Shaping an antibody against a Tsukamurella protein domain

Our target is an abortive infection protein-like C-terminal domain-containing protein from Tsukamurella pseudospumae, and our sequence may cover just one domain of it. The site is mostly helical, with an adjoining loop, and mixes hydrophobic side chains with polar and charged ones.

The target sequence: MLSRGNSAYRVRTDGTGLEFRTSPEAIRQFEATVDNAKDSVAGHLVEAWNAAYAIAPDPGKSVSESVKAIEAAYEQLISPKNALQTLGTMIRDITAGPQKWTFVLNDHTDADGVAMVVAMMNQVWKNQQRHATGPNPRTETVEEAQCALHLAGTLVQFASSGAFVKTQ

The starting binder, an antibody Fv: VH: QVQLQQPGAELVMPGASVKLSCKASGYTFTSHLMHWVKQRPGEGLEWIGEISPGLGFTNDNQKFKGKATLTVDKSSSTAYMQLSSLTSEDSAVYYCARLPQYDGDEVTEDYWGQGTSVTVSS VL: DIQMTQSPSSLSASLGGKVTITCKASQDVKRYLAWYQHKPGKGPRLLIHYASTLEPGIPSRFSGSGSGRDYSFSISNLEPVDIATYYCLQYNFTLTFGAGTKLELK

This is the structural model for those sequences.
Amino acid sequence: MLSRGNSAYRVRTDGTGLEFRTSPEAIRQFEATVDNAKDSVAGHLVEAWNAAYAIAPDPGKSVSESVKAIEAAYEQLISPKNALQTLGTMIRDITAGPQKWTFVLNDHTDADGVAMVVAMMNQVWKNQQRHATGPNPRTETVEEAQCALHLAGTLVQFASSGAFVKTQ
Amino acid sequence: QVQLQQPGAELVMPGASVKLSCKASGYTFTSHLMHWVKQRPGEGLEWIGEISPGLGFTNDNQKFKGKATLTVDKSSSTAYMQLSSLTSEDSAVYYCARLPQYDGDEVTEDYWGQGTSVTVSS
Amino acid sequence: DIQMTQSPSSLSASLGGKVTITCKASQDVKRYLAWYQHKPGKGPRLLIHYASTLEPGIPSRFSGSGSGRDYSFSISNLEPVDIATYYCLQYNFTLTFGAGTKLELK
């Protein structure tokens, strides 16, 4: 395996096919996020990654699995008794009472950091919602799916690392 | 006791703007979203948008983009909606409300203001 | 944007009877659907949230059901105080009211 070349396809270690070329740093960061995540979250991240970076990508599946990864990562933090939470309801719960949450990066007030996390969540959520049958329906692009996946990985890391938590 | 206090009526000229108020009391203003709802005479309820008083974050019905602007004043626990470029189509009752949302492990109760009747004189 | 199709737009029924109102969403709203009663001169009143959960103080003759995109609301043993306009509301992401159903007694 040539990890230092300009580009190469490589055989997966489990023998199931070839991976698309991507930067070694992005692969290591993604693998670390998956390794640190709960099993249910990790499963969704792997499915999202495979759908975004396969030889024949499935961008819709990738965005859907990215949303599910975020939902699984935050369900115990946001509304632990509500098994039917969606990313949309999580955004609403956070924005309704932002003082209940703390993000490790803050500027002038705790609200600035929470607002940034909400903005990231909202971008992923809006991307999936464009799939709806409304006036301007469209299919996700591969680039949109890859961006949503990276946002989802980052958001998962915030939850698993304790960077975003409920205030006491 | 939760209350959402709105003025009863506003009479305005076509083409002008109006800023409707909704003063909240009996709860922590920054702990709940504030919604705005329109109802024309003889017509149904129409959601305009929502604002987070704590973050200033808004979500709007696309139909009202450019028409309605939502703001808050945290120090007075007051939500505002400005309606611009008024026409006869804007004559309606406008409600502020705390609509169903999930607060931790329970859904919060909803509360409605009495509504402000806006009349755009012809 | 999620669209809600509420049917019928109006209906007439007899005292003691039963009526059913439906709402269909343009996409899955995950049971985040509420039913409101609105009488002239009063603010809207929440009856049911999360498709089927009655609000405190709401009589059990009101009921709701459904999942996915398809939801139903029923009133049994109709009383004169039930004359009103009824709305569904989806609140999964943004909010969308149905067009409303005006209930009259015969």

Numbering runs sequentially along each chain. Antibody residues carry VH or VL, and unlabelled residues belong to the target. All structures and effects on binding here come from computation, not experiment.

At the start, the first two VH loops sit around the helical residues T95 and A96, while CDR-H3 reaches S79, K81, N82 and K100. VL covers T86, G88, T89 and W125, and both chains meet R92. Each variant is made from the current lead, the best design so far, and compared with it.

1. We begin with VH E109→P / VL N92→Y / VL T94→P. Of the original residues, only VL N92 has a steady contact, a hydrogen bond to T86. The variant comes out behind in the prediction. The pose shifts, the tyrosine only grazes L84, and neither proline engages the target. VH E106 gains a salt bridge to R92, but VL F93 loses its backbone hydrogen bond there. The lost bonds may explain the decline, though we cannot single out one mutation.

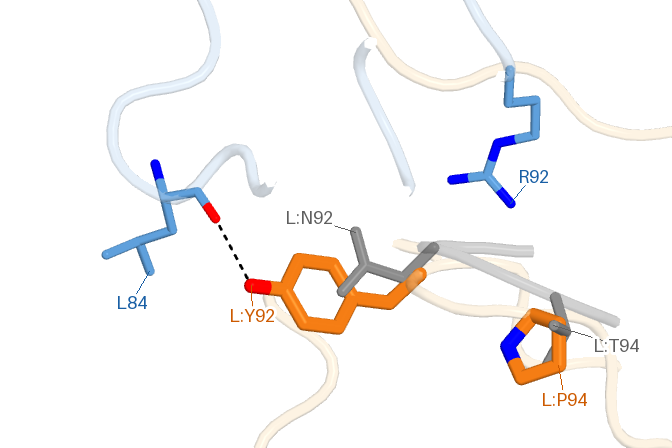
VL N92→Y / VL T94→P near L84 and R92, with the old binder overlaid on the new pose, old side chains in gray, new ones in orange and target residues in blue. Dashes in these pictures mark polar contacts in a single prediction; the text counts only contacts that most of the models share.

2. Next is VH D103→Q / VH D105→Y / VL Y50→Q. The aspartates form salt bridges with K100 and K81 respectively, and the tyrosine brushes L84. Computed binding is about the same, so the lead stays. Both bridges go, as does the VL F93 backbone bond, while VH Y105 packs against P80 and K81, and VL Q50 against L84. Perhaps the packing compensates, or exposed salt bridges are worth little here.

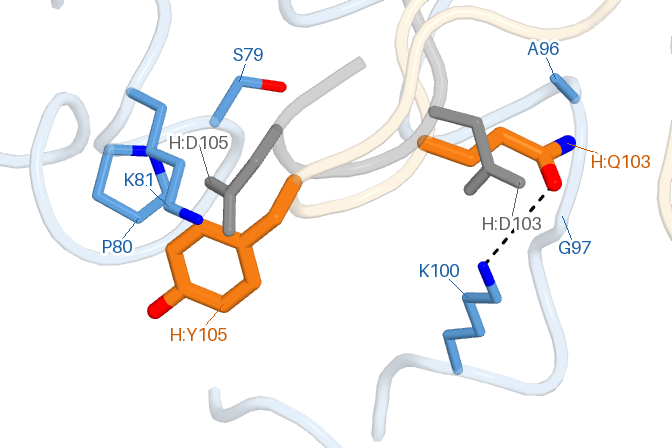
VH D103→Q / VH D105→Y beside S79, P80, K81 and K100.

3. VH L33→I reshapes a side chain that rests on T95 and A96. Predicted affinity hardly moves, and we keep leucine. Isoleucine still touches A96 and trades T95 for R92, which suggests that either hydrophobic shape can fill this space.

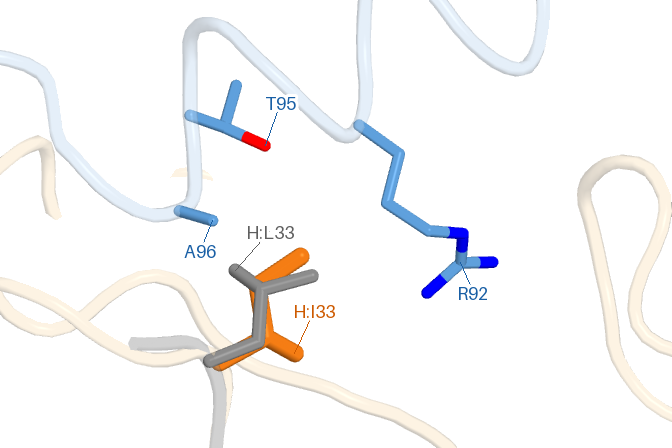
VH L33→I with R92, T95 and A96.

4. Now take VH S52→N / VH F57→K / VH Y102→F. The serine packs on T95 and hydrogen-bonds to its backbone, the phenylalanine covers T95, V118 and N122, and the tyrosine lies against S79 and N82. This is a far poorer predicted binder, with no reliable pose to inspect. Asparagine may crowd T95, or lysine may suit the surface around V118 badly, but the causes are entangled.

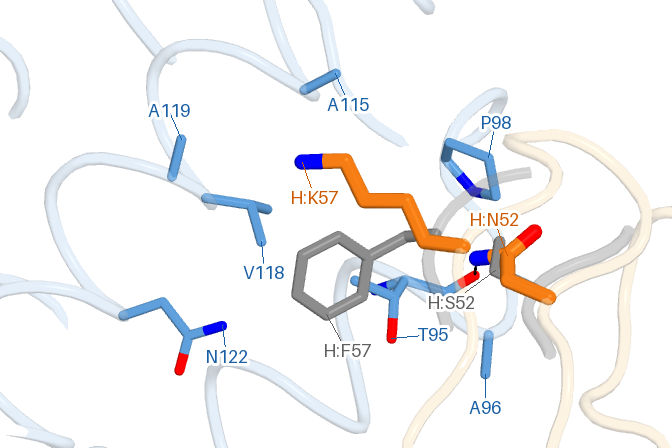
VH S52→N / VH F57→K near T95, A96, V118 and N122.

5. VH S52→H changes only the serine bonded to the T95 backbone. Computed binding goes down sharply, and the antibody can no longer be placed with confidence. The likely reason is that a ring cannot fit where a small hydroxyl approaches the helix so closely.

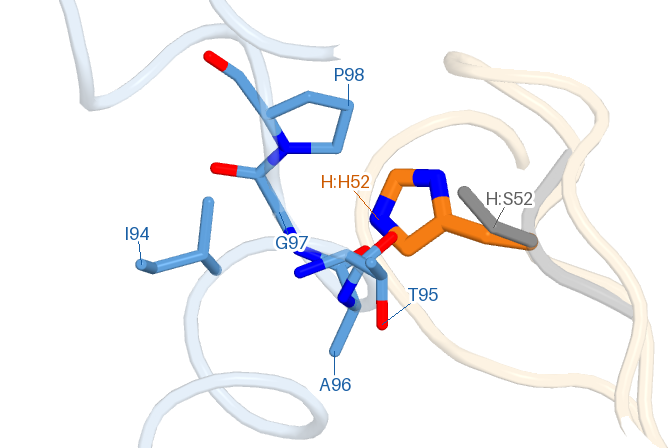
VH S52→H beside the target stretch from I94 to P98.

6. In VH S52→R / VH Y102→M / VL Y32→Q, we replace that serine, the tyrosine at S79 and N82, and another that bonds to N82 and packs on T89. The set is predicted to destabilize the complex severely, and its pose is uncertain. A long arginine at the serine's position could be enough, although losing the aromatic rings may contribute.

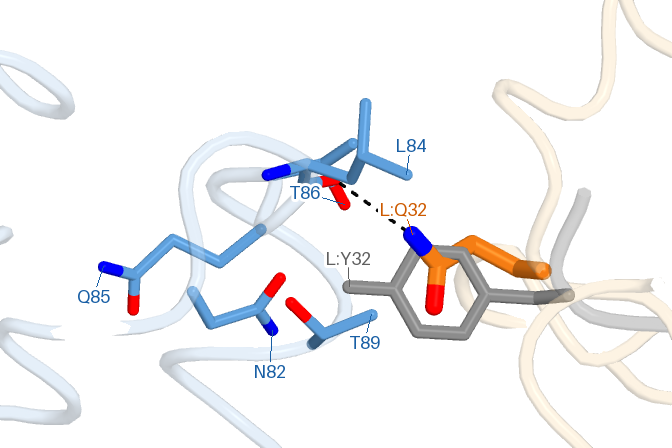
VL Y32→Q near N82, L84, T86 and T89.

7. Consider VH S52→N / VH L55→F / VL Y91→W. Besides the serine at T95, this alters a leucine nestled among T95, P98, A111 and A115, and a tyrosine whose backbone bonds to R92. The variant falls far behind in the prediction, without a dependable pose. Every replacement is larger, so crowding is plausible, but we cannot say where.

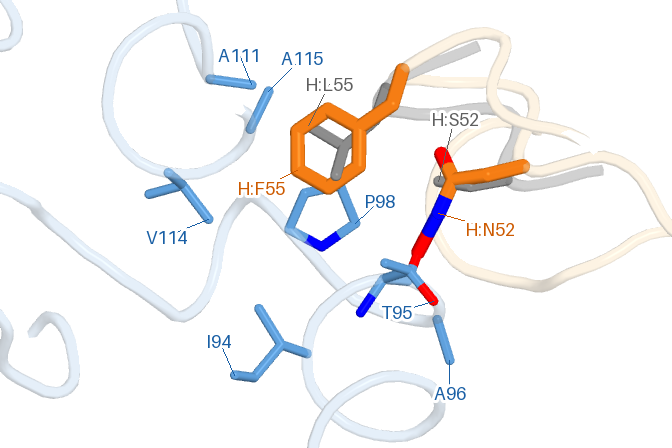
VH S52→N / VH L55→F near T95, P98, A111 and A115.

8. VH D105→E lengthens the acid that pairs with K81. Predicted affinity is essentially unchanged, and the lead stands. The pose shifts and glutamate pairs with K166 instead. Together with variant 2, this suggests that the K81 bridge is replaceable.

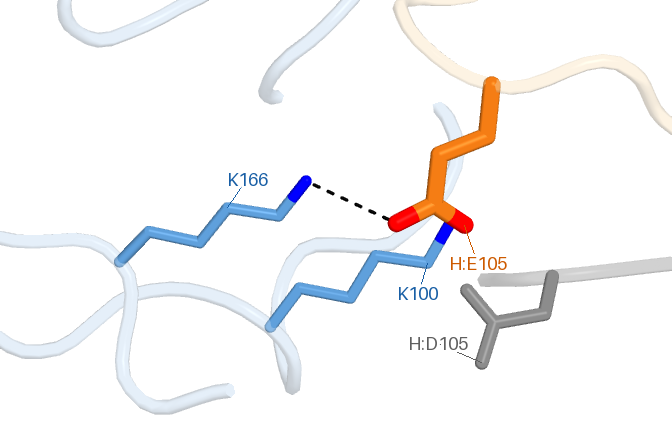
VH D105→E with K100 and K166, the old binder overlaid on the new pose.

9. VH F57→G removes the ring lying across T95, V118 and N122. The prediction comes out about level, and phenylalanine stays. Glycine makes no steady contact, so the contacts do not explain this tolerance. A residue can cover a good deal of surface and still appear dispensable.

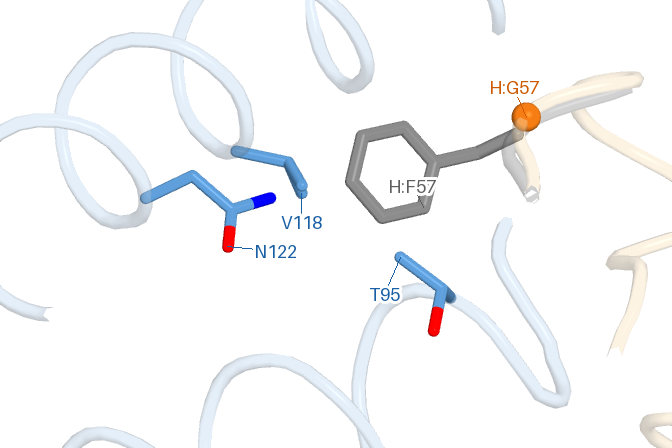
VH F57→G opposite T95, V118 and N122.

10. VH L55→Q / VL F93→I alters the leucine between P98 and A115, and the phenylalanine that packs on G88 and W125 and bonds to R92 through its backbone. Predicted affinity decreases steeply, and no trustworthy pose emerges. A polar amide may be unwelcome in the leucine's hydrophobic patch, or isoleucine may cover W125 poorly. Neither is tested alone.

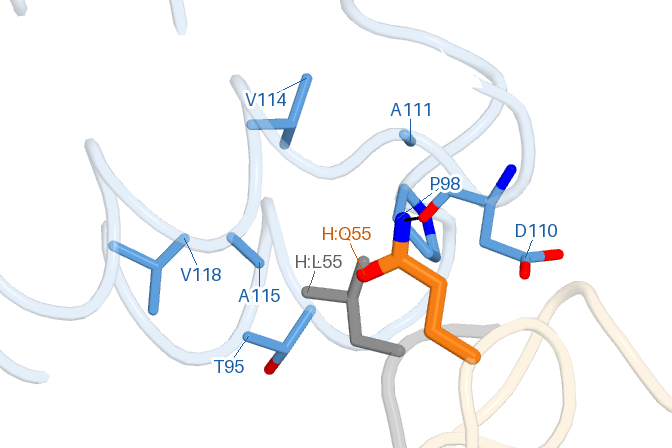
VH L55→Q among T95, P98, A111, V114 and A115.

11. With VL L95→Y, we change a CDR-L3 leucine that scarcely reaches R92. The mutation is predicted to stabilize the complex, and this becomes the current lead. Tyrosine packs against R92, while VH Q101 gains packing on R92 and a hydrogen bond to D93. An aromatic ring is a good partner for arginine's long, flat-ended side chain, and probably fills space that leucine leaves open.

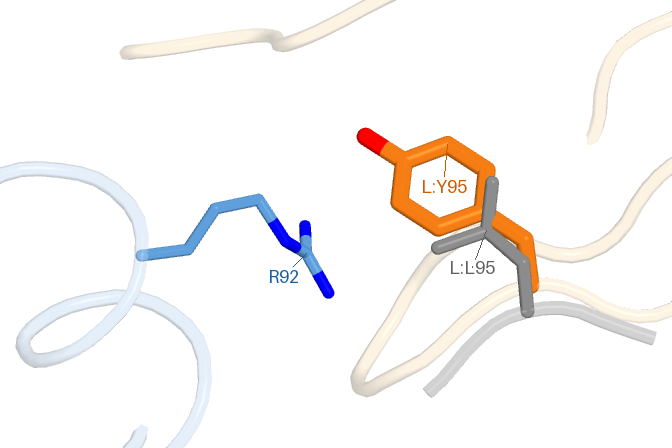
VL L95→Y next to R92.

12. On that background comes VH F57→L / VH D103→S / VL Y95→F. Here the phenylalanine touches I91, T95, V118 and N122, the aspartate only skims S79, K81 and N82, and the tyrosine rests on R92. Computed binding holds roughly steady, leaving the lead in place. Leucine and serine make only light contact, but VL F95 still packs on R92. VH Y102 gains packing on T89, R92 and D93, as VH Q101 loses its contacts and VH L33 leaves R92. The ring at VL 95 may matter more than its hydroxyl, though the rearrangement clouds that reading.

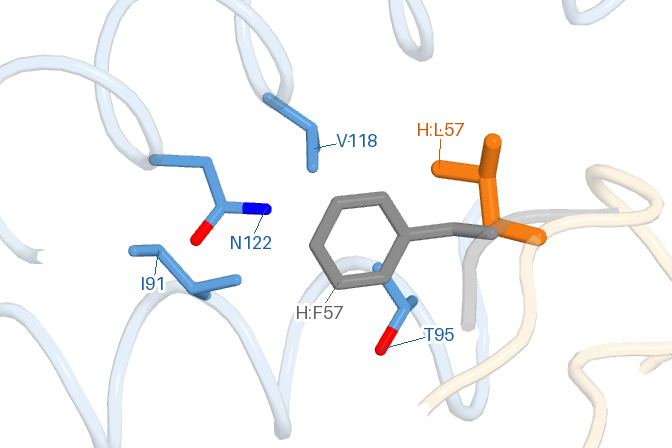
VH F57→L facing I91, T95, V118 and N122.

13. VH S52→T adds a methyl group to the serine at the T95 backbone. The result is a much poorer predicted binder with no settled pose. Since threonine keeps a hydroxyl, the likely problem is room. That fits histidine too, and the combinations containing asparagine or arginine.

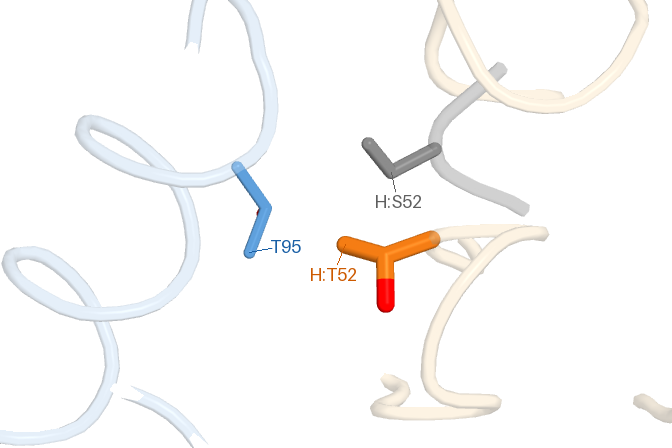
VH S52→T beside T95.

14. VH L33→D puts an acid in place of the leucine now packed against R92, T95 and A96. Computed binding drops heavily, and the pose becomes unreliable. The nearby arginine might seem to invite a negative charge, but burying a carboxylate is costly. Given that isoleucine is tolerated, this position probably needs hydrophobic bulk.

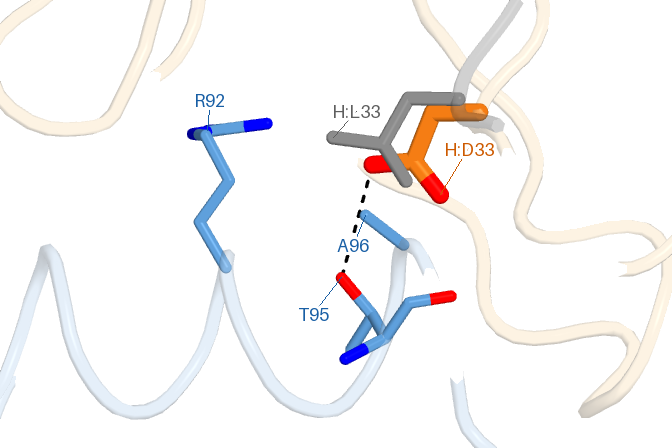
VH L33→D with R92, T95 and A96.

15. VH Y102→N replaces a tyrosine that, in the current lead, only brushes N82. Predicted affinity decreases greatly, and the model finds no convincing placement. So light a contact does not explain the loss. The ring may support the shape of CDR-H3, or cover different neighbours as the loop moves.

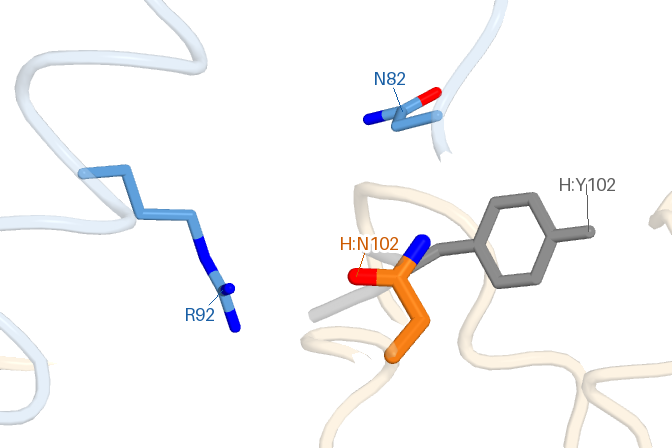
VH Y102→N near N82 and R92.

16. We turn to VL N92→Y / VL F93→Y. The asparagine now bonds to R92 through its backbone, and the phenylalanine packs on G88 and W125. Computed binding goes up, and we carry both mutations forward. VL Y92 hydrogen-bonds to T86 and packs on T86, T89 and W125. VL Y93 keeps the old packing and adds a bond to Q129, while VL Y95 gains one to R92. Tyrosine's mix of ring and hydroxyl seems to suit this partly polar surface, although the pair shares the credit. VL N92→Y also appears in variant 1, so its setting probably matters.

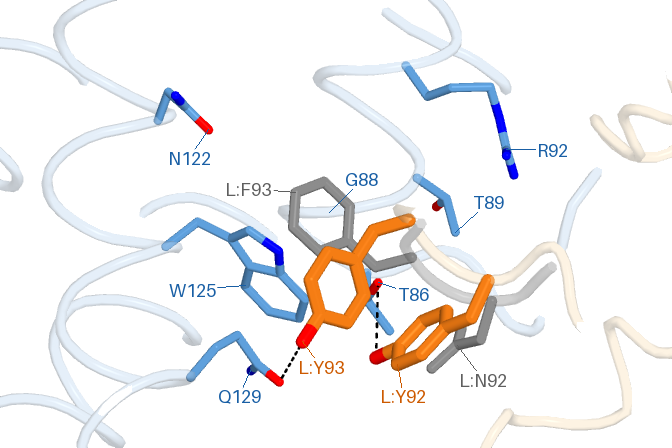
VL N92→Y / VL F93→Y near T86, G88, T89, R92, W125 and Q129.

17. Here we have VH G56→D / VL K30→G / VL T94→P. The lysine lightly touches L84 and T86, and the others have no steady contact. The variant comes out ahead in the prediction and takes the lead. The new residues themselves touch little: glycine grazes L84, proline grazes R92, and aspartate has no stable partner. Elsewhere, VH D103 regains its bridge to K100, VH F57 packs on I91 and VL Y32 on N82, while VH H32 loses its backbone bond to A96 and some other packing goes. The benefit may come indirectly through loop shape, and cannot be assigned to one mutation.

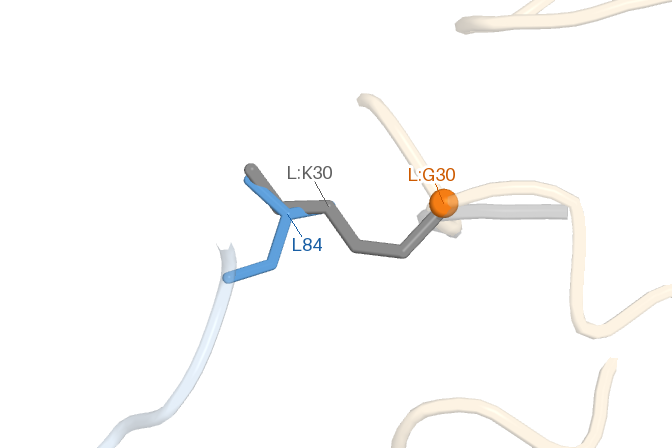
VL K30→G near L84, with the old binder overlaid on the new pose.

That last variant is the best overall, a far better predicted binder than the start, with a confidently modelled interface. It carries VH G56→D / VL K30→G / VL N92→Y / VL F93→Y / VL T94→P / VL L95→Y.

The final sequence: VH: QVQLQQPGAELVMPGASVKLSCKASGYTFTSHLMHWVKQRPGEGLEWIGEISPGLDFTNDNQKFKGKATLTVDKSSSTAYMQLSSLTSEDSAVYYCARLPQYDGDEVTEDYWGQGTSVTVSS VL: DIQMTQSPSSLSASLGGKVTITCKASQDVGRYLAWYQHKPGKGPRLLIHYASTLEPGIPSRFSGSGSGRDYSFSISNLEPVDIATYYCLQYYYPYTFGAGTKLELK

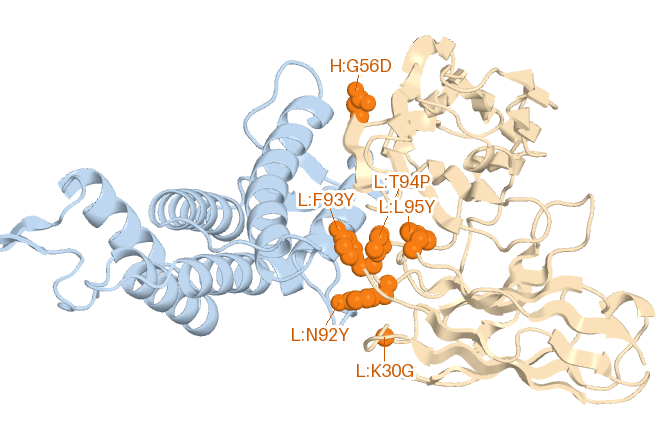
The final complex, with the target in pale blue, the binder in pale orange and side chains that differ from the start as orange spheres.

So what does this target want? Around T95 and A96, the predictions favor serine at VH 52, bonded to the target's backbone, and an aliphatic side chain at VH 33. They favor keeping leucine at VH 55, against P98, A111, V114 and A115, though it is only ever changed in combinations. Tyrosine at VH 102, beside S79 and N82, is also worth keeping.

Around R92, the predictions favor an aromatic ring at VL 95 and tyrosines together at VL 92 and VL 93. In the final model that pair covers L84, G88, T89 and W125, with hydrogen bonds to W125 and the L84 backbone, while the backbones of VL Y91 and VL Y92 hold R92.

There appears to be more freedom at VH 57, VH 103 and VH 105. The changes to avoid, on these predictions, are anything larger than serine at VH 52, an acid at VH 33, and a small polar residue such as asparagine at VH 102.